The target is an RpiB/LacA/LacB family sugar-phosphate isomerase from the Terrabacteria group.

Target sequence: MKTNIFRLPSEQCMEPEMFHRIGLKVGAKIAEEEFERALIFCGTGMGIHIAASKCPHVHAAVVENVPSALRCITGNNCNIMSMGAHYVAQHTGIAMADAFLEHNLGDGYEERNNFYEFHKLAYDELEAFEYEEFKKNGFEVKKIGEVELGPEPLE

Starting minibinder: DDLEVEILVATDDDDDDLVDAVAVLLKMKKNGKAVVVEPSFSSDNDFSLTITDSDGDSERFDFKFR

Here is the predicted structure of the unmutated complex.
């Protein structure tokens, strides 16, 4: 398997480029399925995340710790995880990256009935969402299906 | 499918190690990640990023956040 690791910047990014323009490029590469996941690193994690989210099919989260990194993938099936240096504790970055990259939707929740199916339905309805149809239908949410999340395991 | 990882960098000047943001784009293996990403934040705005591809080849990148 071949790898192309760009040192800084790629030929396409040799000129200075503002953060929001890079965000749009990241979002586009996810939307077009060129890449499957992305990690974003900046001061706050918010600006480039907002920009990427303007692209369709982007499901991005700004996270601050290992539990939120894990949940954004296992619960919300995010394809972009953003970390802000100002808000991420020193020495947690590797563990956060591992949590996001080593897991998939539903991991760790096998004992909660319909956890995967419930969250997958929410993801799929967001993928099918179109604002003009939503507005045309009087802001009534269109359902693709119904899944009830099971109770917490007996305790 | 030849490219496993791409790095994009956001900056507003020509200093190539002073950056606003770094984005790492990844392809995933069927059962998890193929590329290891090791971000290390520092208290003085230093940021280092070590990328190890599926062949075990590693490269380290050093940045400073603005």
């Amino acid at each position: 398997m071949k790898t192309n690791i760009f040192r800084l910047p790629s030929e396409q990014c040799m000129e200075p480029e503002m953060f929001h323009r890079i965000g749009l490029k990241v979002g586009a590469k996810i939307a077009e399925e060129e890449f499957e996941r992305a990690l974003i690193f900046c001061g706050t994690g918010m600006g480039i995340h907002i920009a990427a989210s303007k692209c369709p099919h982007v499901h991005a989260a700004v996270v601050e710790n290992v539990p939120s990194a894990l949940r954004c993938i296992t619960g919300n099936n995010c394809n972009i995880m953003s970390m802000g240096a100002h808000y991420v504790a020193q020495h947690t970055g590797i563990a956060m990256a591992d949590a996001f990259l080593e897991h998939n939707l539903g991991d760790g929740y096998e004992e909660r009935n319909n956890f995967y199916e419930f969250h997958k339905l929410a993801y799929d309805e967001l993928e099918a969402f179109e604002y003009e149809e939503f507005k045309k239908n009087g802001f009534e949410v269109k359902k693709i299906g119904e899944v009830e999340l099971g109770p917490e395991p007996l305790e | 499918d030849d490219l496993e990882v791409e790095i994009l960098v956001a900056t507003d000047d020509d200093d190539d190690d002073l950056v606003d943001a770094v984005a790492v784009l990844l392809k995933m293996k069927k059962n998890g990640k193929a590329v290891v990403v090791e971000p290390s934040f520092s208290s003085d705005n230093d940021f280092s990023l070590t990328i190890t591809d599926s062949d075990g080849d590693s490269e380290r990148f050093d940045f400073k956040f603005r």

Every structure and binding outcome here is a computational prediction, with nothing measured.

The first mutant puts I7N, A10I and M28Y into the starting binder, our initial template. There, I7 grazes target F6, A10 rests on target F19 and I22, and loop residue M28 lies against target E36, R37 and L101. Should these substitutions be adopted, the target is predicted to be held more weakly. The pose shifts, I10 finds no steady partner, and Y28 hydrogen-bonds to target R37 but leaves L101. Lost nonpolar contact may outweigh the new bond.

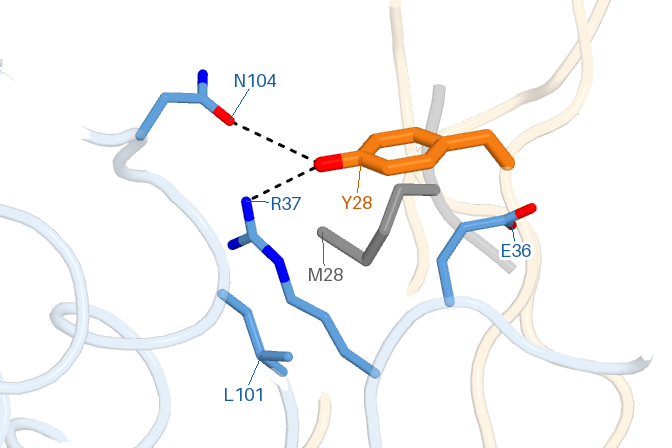
M28Y near target E36, R37 and L101, with the old side chain gray, the new one orange and target residues blue. These views use one predicted model apiece and draw its polar contacts as dashes; a bond that most other predictions lack is treated as absent in the text.

Next come L3Q, D12M and F41V. L3 touches target F35, D12 brushes target P16, and the binder's F41, on strand 4, nestles among target F41, A85, V88 and G93. So, mutant versus template: the mutant is predicted to bind more weakly. V41 reaches only target A85, while Q3 and M12 make glancing contacts. Valine is probably too short to replace the ring.

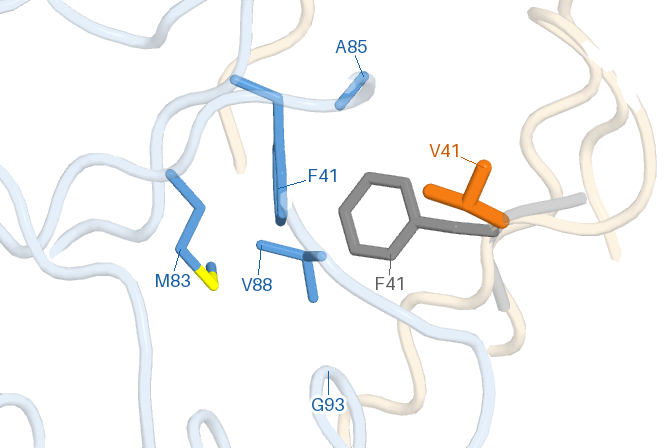
Binder F41V beside target F41, A85, V88 and G93.

A10G, K29I and K33E all fall in loops. A10 meets target F19 and I22, K29 has no steady partner, and K33 forms salt bridges with target D98 and E102. In this mutant, predicted binding is far weaker than in the template. No reliable pose emerges, but placing glutamate beside target acids and removing the alanine methyl could both hurt.

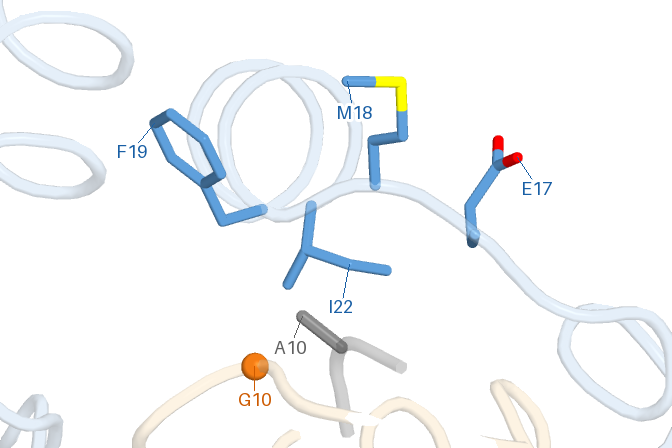
A10G overlaid on the template's pose, near target F19 and I22.

Now take L25R, K29M and G32A. Only L25, on strand 3, has steady contacts, sitting among target V26, K29, I30, F35 and A38. With these adopted, the expected hold on the target is much weaker. The pose moves, and R25 hydrogen-bonds to the backbone of target K25 but loses I30 and A38. A charged side chain likely suits this largely nonpolar pocket poorly.

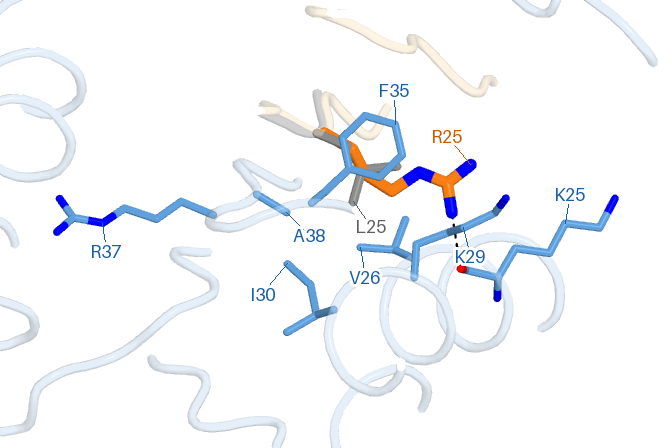
L25R among target K25, V26, K29, I30, F35 and A38.

Another mutant combines L3Q, A10I and L25K, changing the leucine beside target F35, the alanine on target F19 and I22, and the pocket leucine. Against the template, its computed binding is far weaker. I10 does find target P16, E17, M18 and I22, but K25, like arginine, loses target I30 and A38. Binder E6 also gives up its salt bridge to target K29. Charge in the pocket is again the suspect.

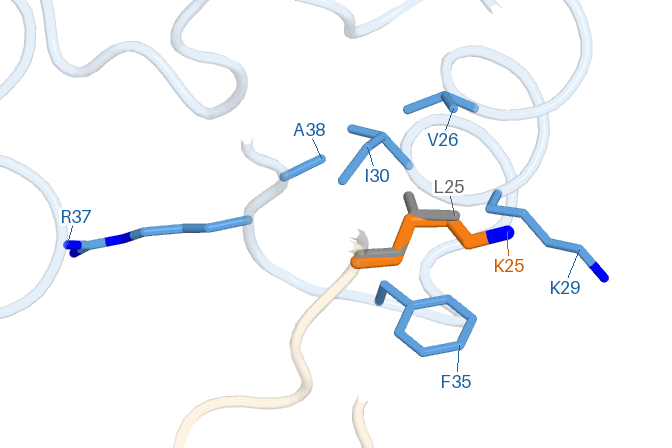
L25K with target V26, K29, I30, F35 and A38.

Consider L8E, P39A and F63V. L8 leans on target I22 and K29, P39 on strand 4 fits against target F41, G93, I94 and A97, and F63 has no lasting target contact. Here the modelled association is far weaker than the template's. The binder cannot be placed with confidence. Plausibly, both charging position 8 and removing the proline ring cost nonpolar contact, while F63V might disturb the binder's own fold.

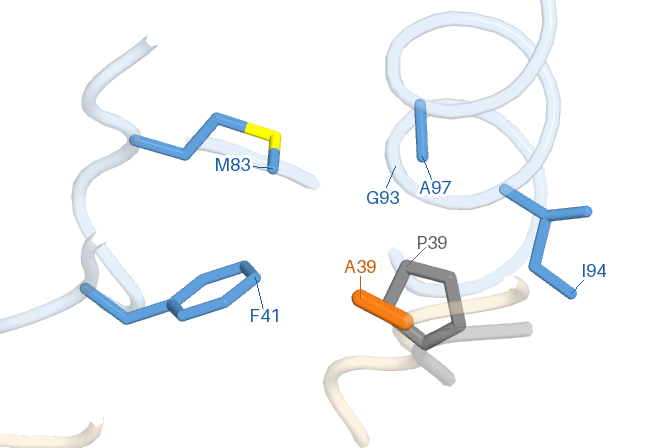
P39A facing target F41, G93, I94 and A97.

G32R, P39G and F41S change a loop glycine with no steady partner and the strand 4 pair covering target F41, A85, V88, G93, I94 and A97. Should they go in, the target is expected to be held far more loosely. The pose is too uncertain to read. Removing both rings probably strips away hydrophobic surface, and glycine may also loosen the strand.

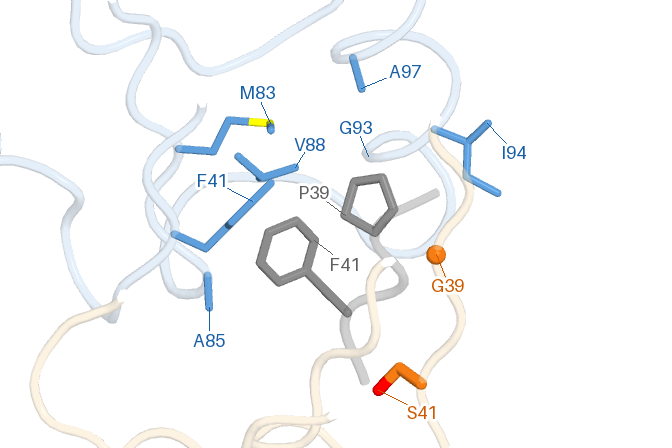
Binder F41S and P39G overlaid on the template's pose, near target F41, V88, I94 and A97.

What about K33M, P39L and F65I? K33 pairs with target D98 and E102, P39 sits against the target helix bearing I94, and F65 on strand 6 contacts target F41, C42 and A85. Mutant versus template: predicted binding is much weaker. I65 keeps those partners, but M33 loses the salt bridges and L39 retains only target F41 and A97. Since smaller and larger replacements both accompany losses, proline's particular shape may matter.

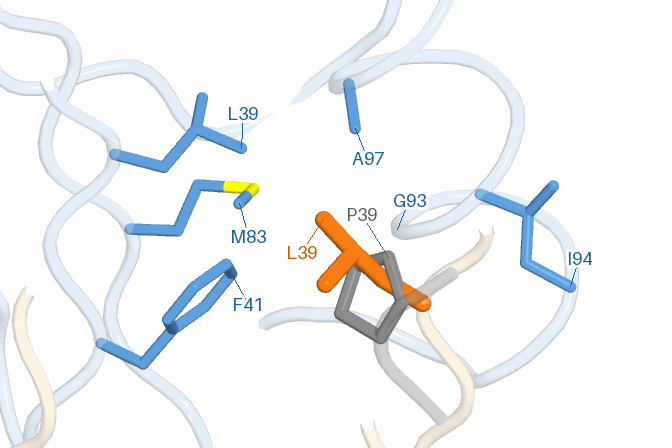
P39L beside target F41, G93, I94 and A97.

The next set is D2Y, E4R and F65H. D2 has no steady partner, E4 skims target F35, and F65 covers target F41, C42 and A85. In this mutant, the computed interaction is weaker than in the template. R4 gains a salt bridge to target E34, but H65 only brushes target A85 and H86. The new charge pair apparently cannot pay for a more polar ring on a hydrophobic patch.

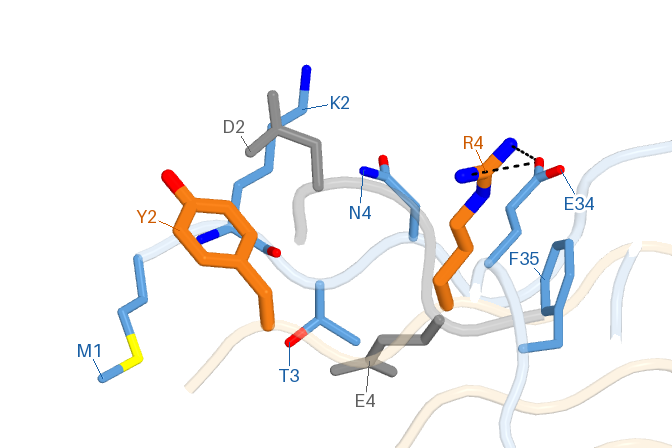
E4R and D2Y near target T3, E34 and F35.

Then come D13P, M28E and F47Y. D13 lightly touches target P16, M28 lies along target E36, R37 and L101 with a backbone hydrogen bond to E36, and F47 on strand 5 meets target F41. Adopt these, and the predicted grip is far weaker. E28 scarcely reaches target E36, perhaps through charge repulsion. Y47 trades target F41 for A85, and binder F41 also leaves target F41, suggesting a disrupted aromatic cluster.

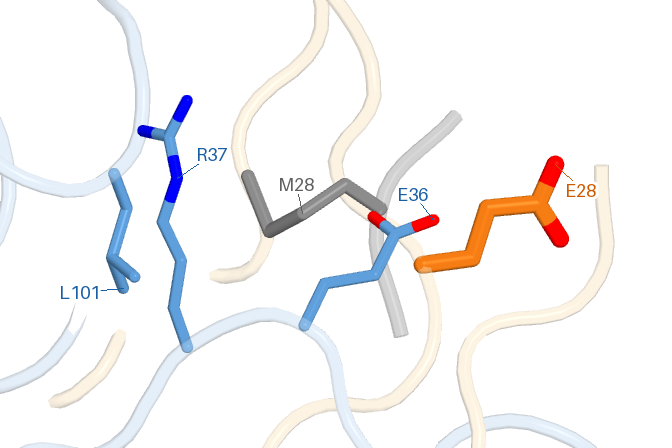
M28E next to target E36, R37 and L101.

Now try D2P, E6D and V24E. D2 lacks a regular partner, while E6 contacts target F35 and salt-bridges target K29. V24 on strand 3 pairs its backbone with target L39 and touches target F41. Set against the template, this mutant is predicted to bind far more weakly. There is no trustworthy pose, but E24 would likely bury a charge at the strand pairing, and the shorter D6 may miss its salt bridge.

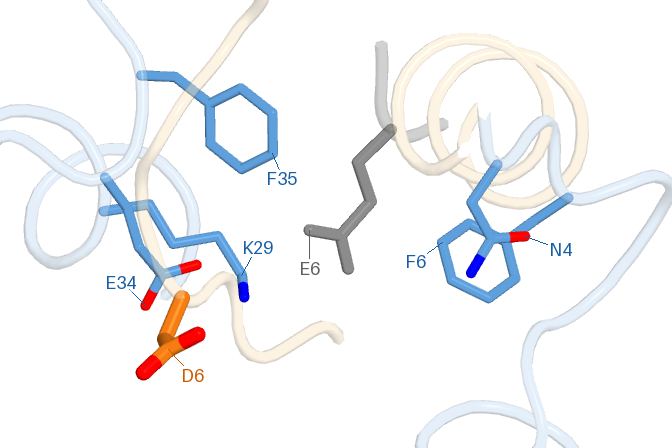
E6D overlaid on the template's pose, near target K29, E34 and F35.

V24E also appears with D13V and F63M. Unlike the strand-pairing V24, D13 merely grazes target P16, and F63 has no steady target contact. In this mutant, modelled binding is much weaker than in the template. Again the placement is unresolved. The repeat strengthens the case against glutamate at 24, though it does not isolate it.

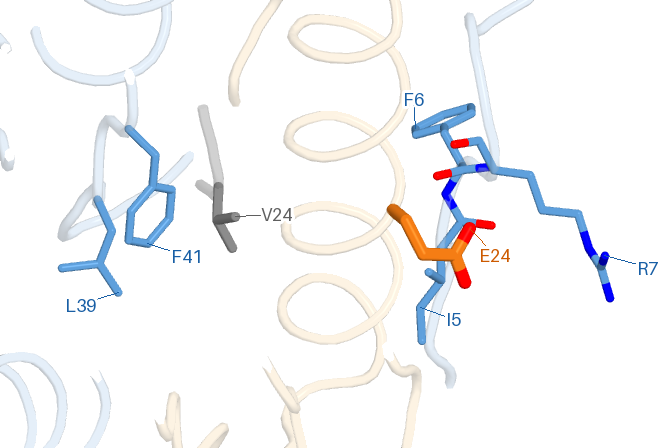
V24E overlaid on the template's pose, near target F6, L39 and F41.

Next are V9G, F47M and T50I. Loop residue V9 brushes target I22, F47 rests on target F41, and T50 has no consistent partner. Should these be adopted, the target is predicted to be held more tightly, so this mutant becomes the template. M47 keeps target F41, and I50 makes no steady contact. Binder D20 now engages target M18 and F19, hydrogen-bonding to the F19 backbone, while binder L8 and A10 leave target I22. Glycine may let the loop resettle, or flexible methionine may fit better; the credit cannot be divided.

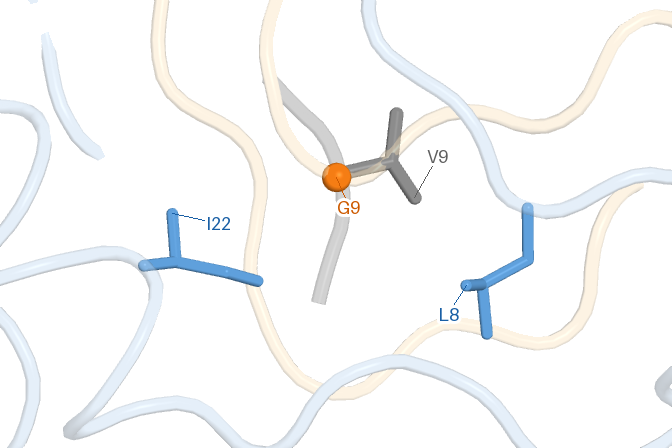
V9G near target L8 and I22.

On this template come V24Y, L25M and F65L. V24 pairs with target L39, L25 fills the pocket around target I30 and A38, and F65 meets target F41, C42 and A85. So, mutant versus template: expected binding is far weaker. No dependable pose is found. None of these substitutions adds charge, which suggests that size and shape matter here too.

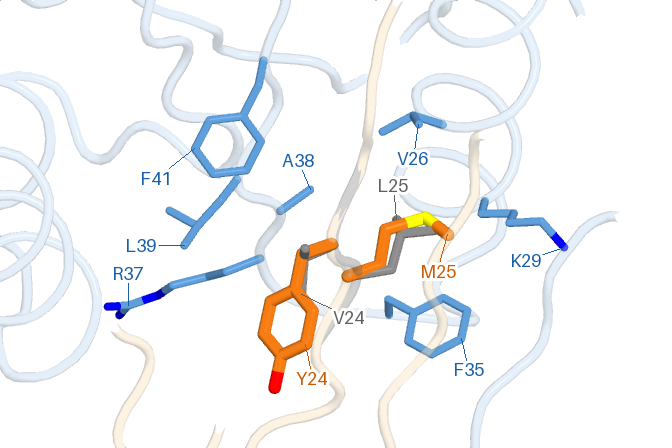
L25M and V24Y with target V26, F35, A38, L39 and F41.

D20N, L25I and D44E follow. D20 holds target M18 and F19, L25 occupies its pocket, and D44 skims target A85 and H86. In this mutant, predicted binding is weaker than in the template. N20 hydrogen-bonds to the backbone of target P16 and E17, and E44 engages target H86, but I25 loses target I30. Isoleucine branches closer to the backbone and may fill the pocket less deeply.

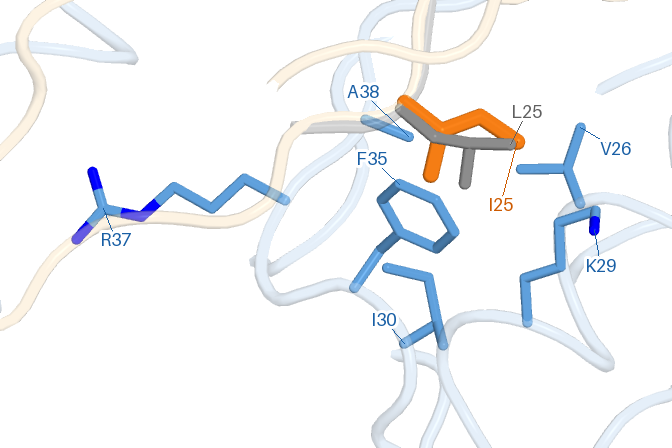
L25I among target V26, K29, I30, F35 and A38.

Take A10R, V24E and D53E. In the current template, A10 and D53 have no steady target contacts, while V24 still pairs with target L39. With these in place, the computed hold is far weaker. The pose is uncertain, as in every mutant replacing V24, so that site probably tolerates neither charge nor bulk.

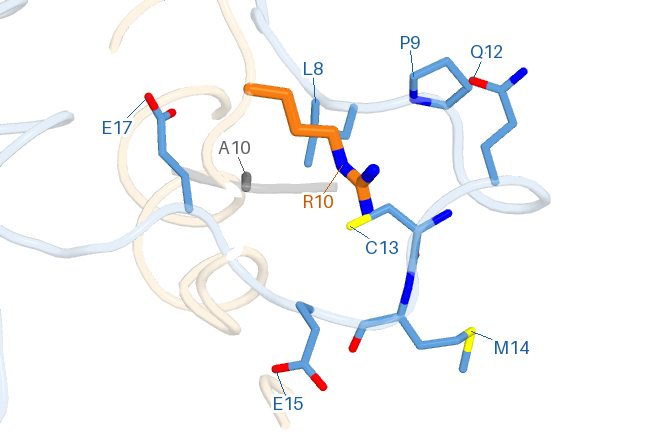
A10R overlaid on the template's pose, near target Q12, E15 and E17.

Another mutant carries N31G and K33P in a loop and V36R on strand 4. None of the old residues steadily contacts the target in this template, including K33. Mutant versus template: the mutant is predicted to bind more tightly, and it becomes the new template. R36 forms a salt bridge with target D98, P33 settles against target L101, and binder N45 picks up target H86. G31 has no steady partner. The gain plausibly comes from matching both acidic and nonpolar parts of the target helix without sacrificing an anchor.

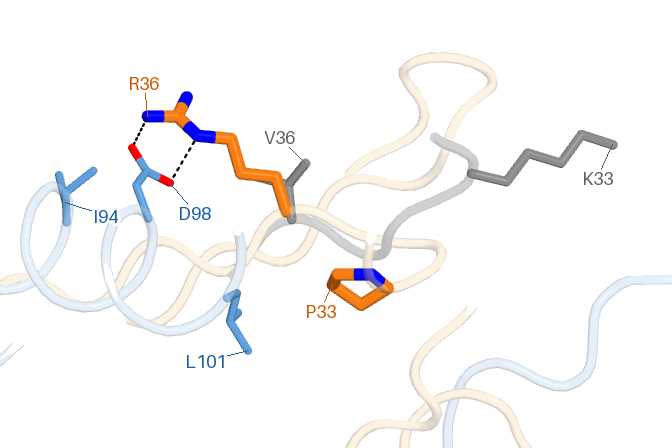
V36R and K33P beside target I94, D98 and L101.

Now consider V5K, V19W and M47F. V5 on strand 1 lies against target I5 and pairs with its backbone, V19 grazes target P16, and M47 touches target F41. In this mutant, the modelled interaction is far weaker than in the template. The pose shifts, K5 loses target I5, and W19 finds no steady partner, although F47 still meets target F41. Broken strand pairing is a likely contributor, but the other substitutions may share the blame.

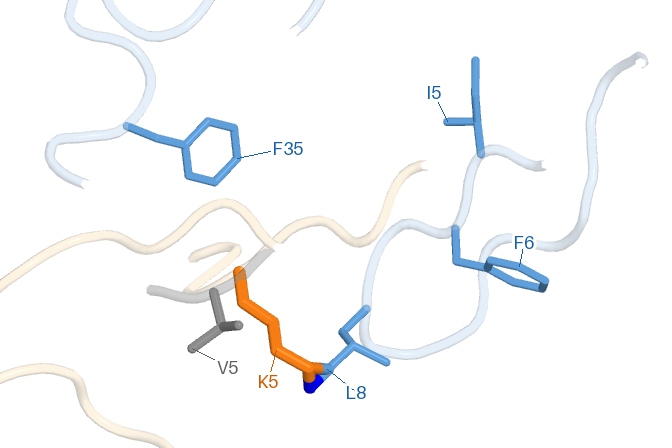
V5K near target I5, F6, L8 and F35.

The best design overall carries V9G, N31G, K33P, V36R, F47M and T50I, and is predicted to bind far better than the start.

Final sequence: DDLEVEILGATDDDDDDLVDAVAVLLKMKKGGPAVRVEPSFSSDNDMSLIITDSDGDSERFDFKFR

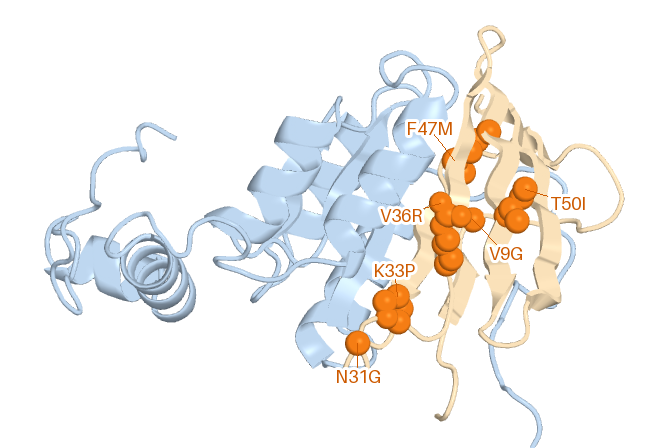
The final complex, with the target pale blue, the binder pale orange and side chains that differ from the start as orange spheres.

The predictions favor a binder that pairs strands with this target: binder V22, V24 and L26 along target E36 to F41, and binder E4, V5 and I7 along the target's N-terminal segment. They favor compact, nonpolar valines at 5 and 24, leucine at 25 reaching target I30 and A38, and methionine at 28 reaching target L101. Around target F41, the preferred binder residues are proline at 39, phenylalanine at 41 and 65, and methionine at 47.

At the edges, the favored design sets binder E6 against target R7 and K29, D20 against the target F19 backbone, P33 on target L101, and R36 opposite target D98. Because the substitutions come in groups, each individual preference is an inference. On that basis, avoid charge at binder 5, 24, 25 and 28, extra bulk at 24, reshaping L25 or P39, and smaller or more polar replacements for binder F41 and F65.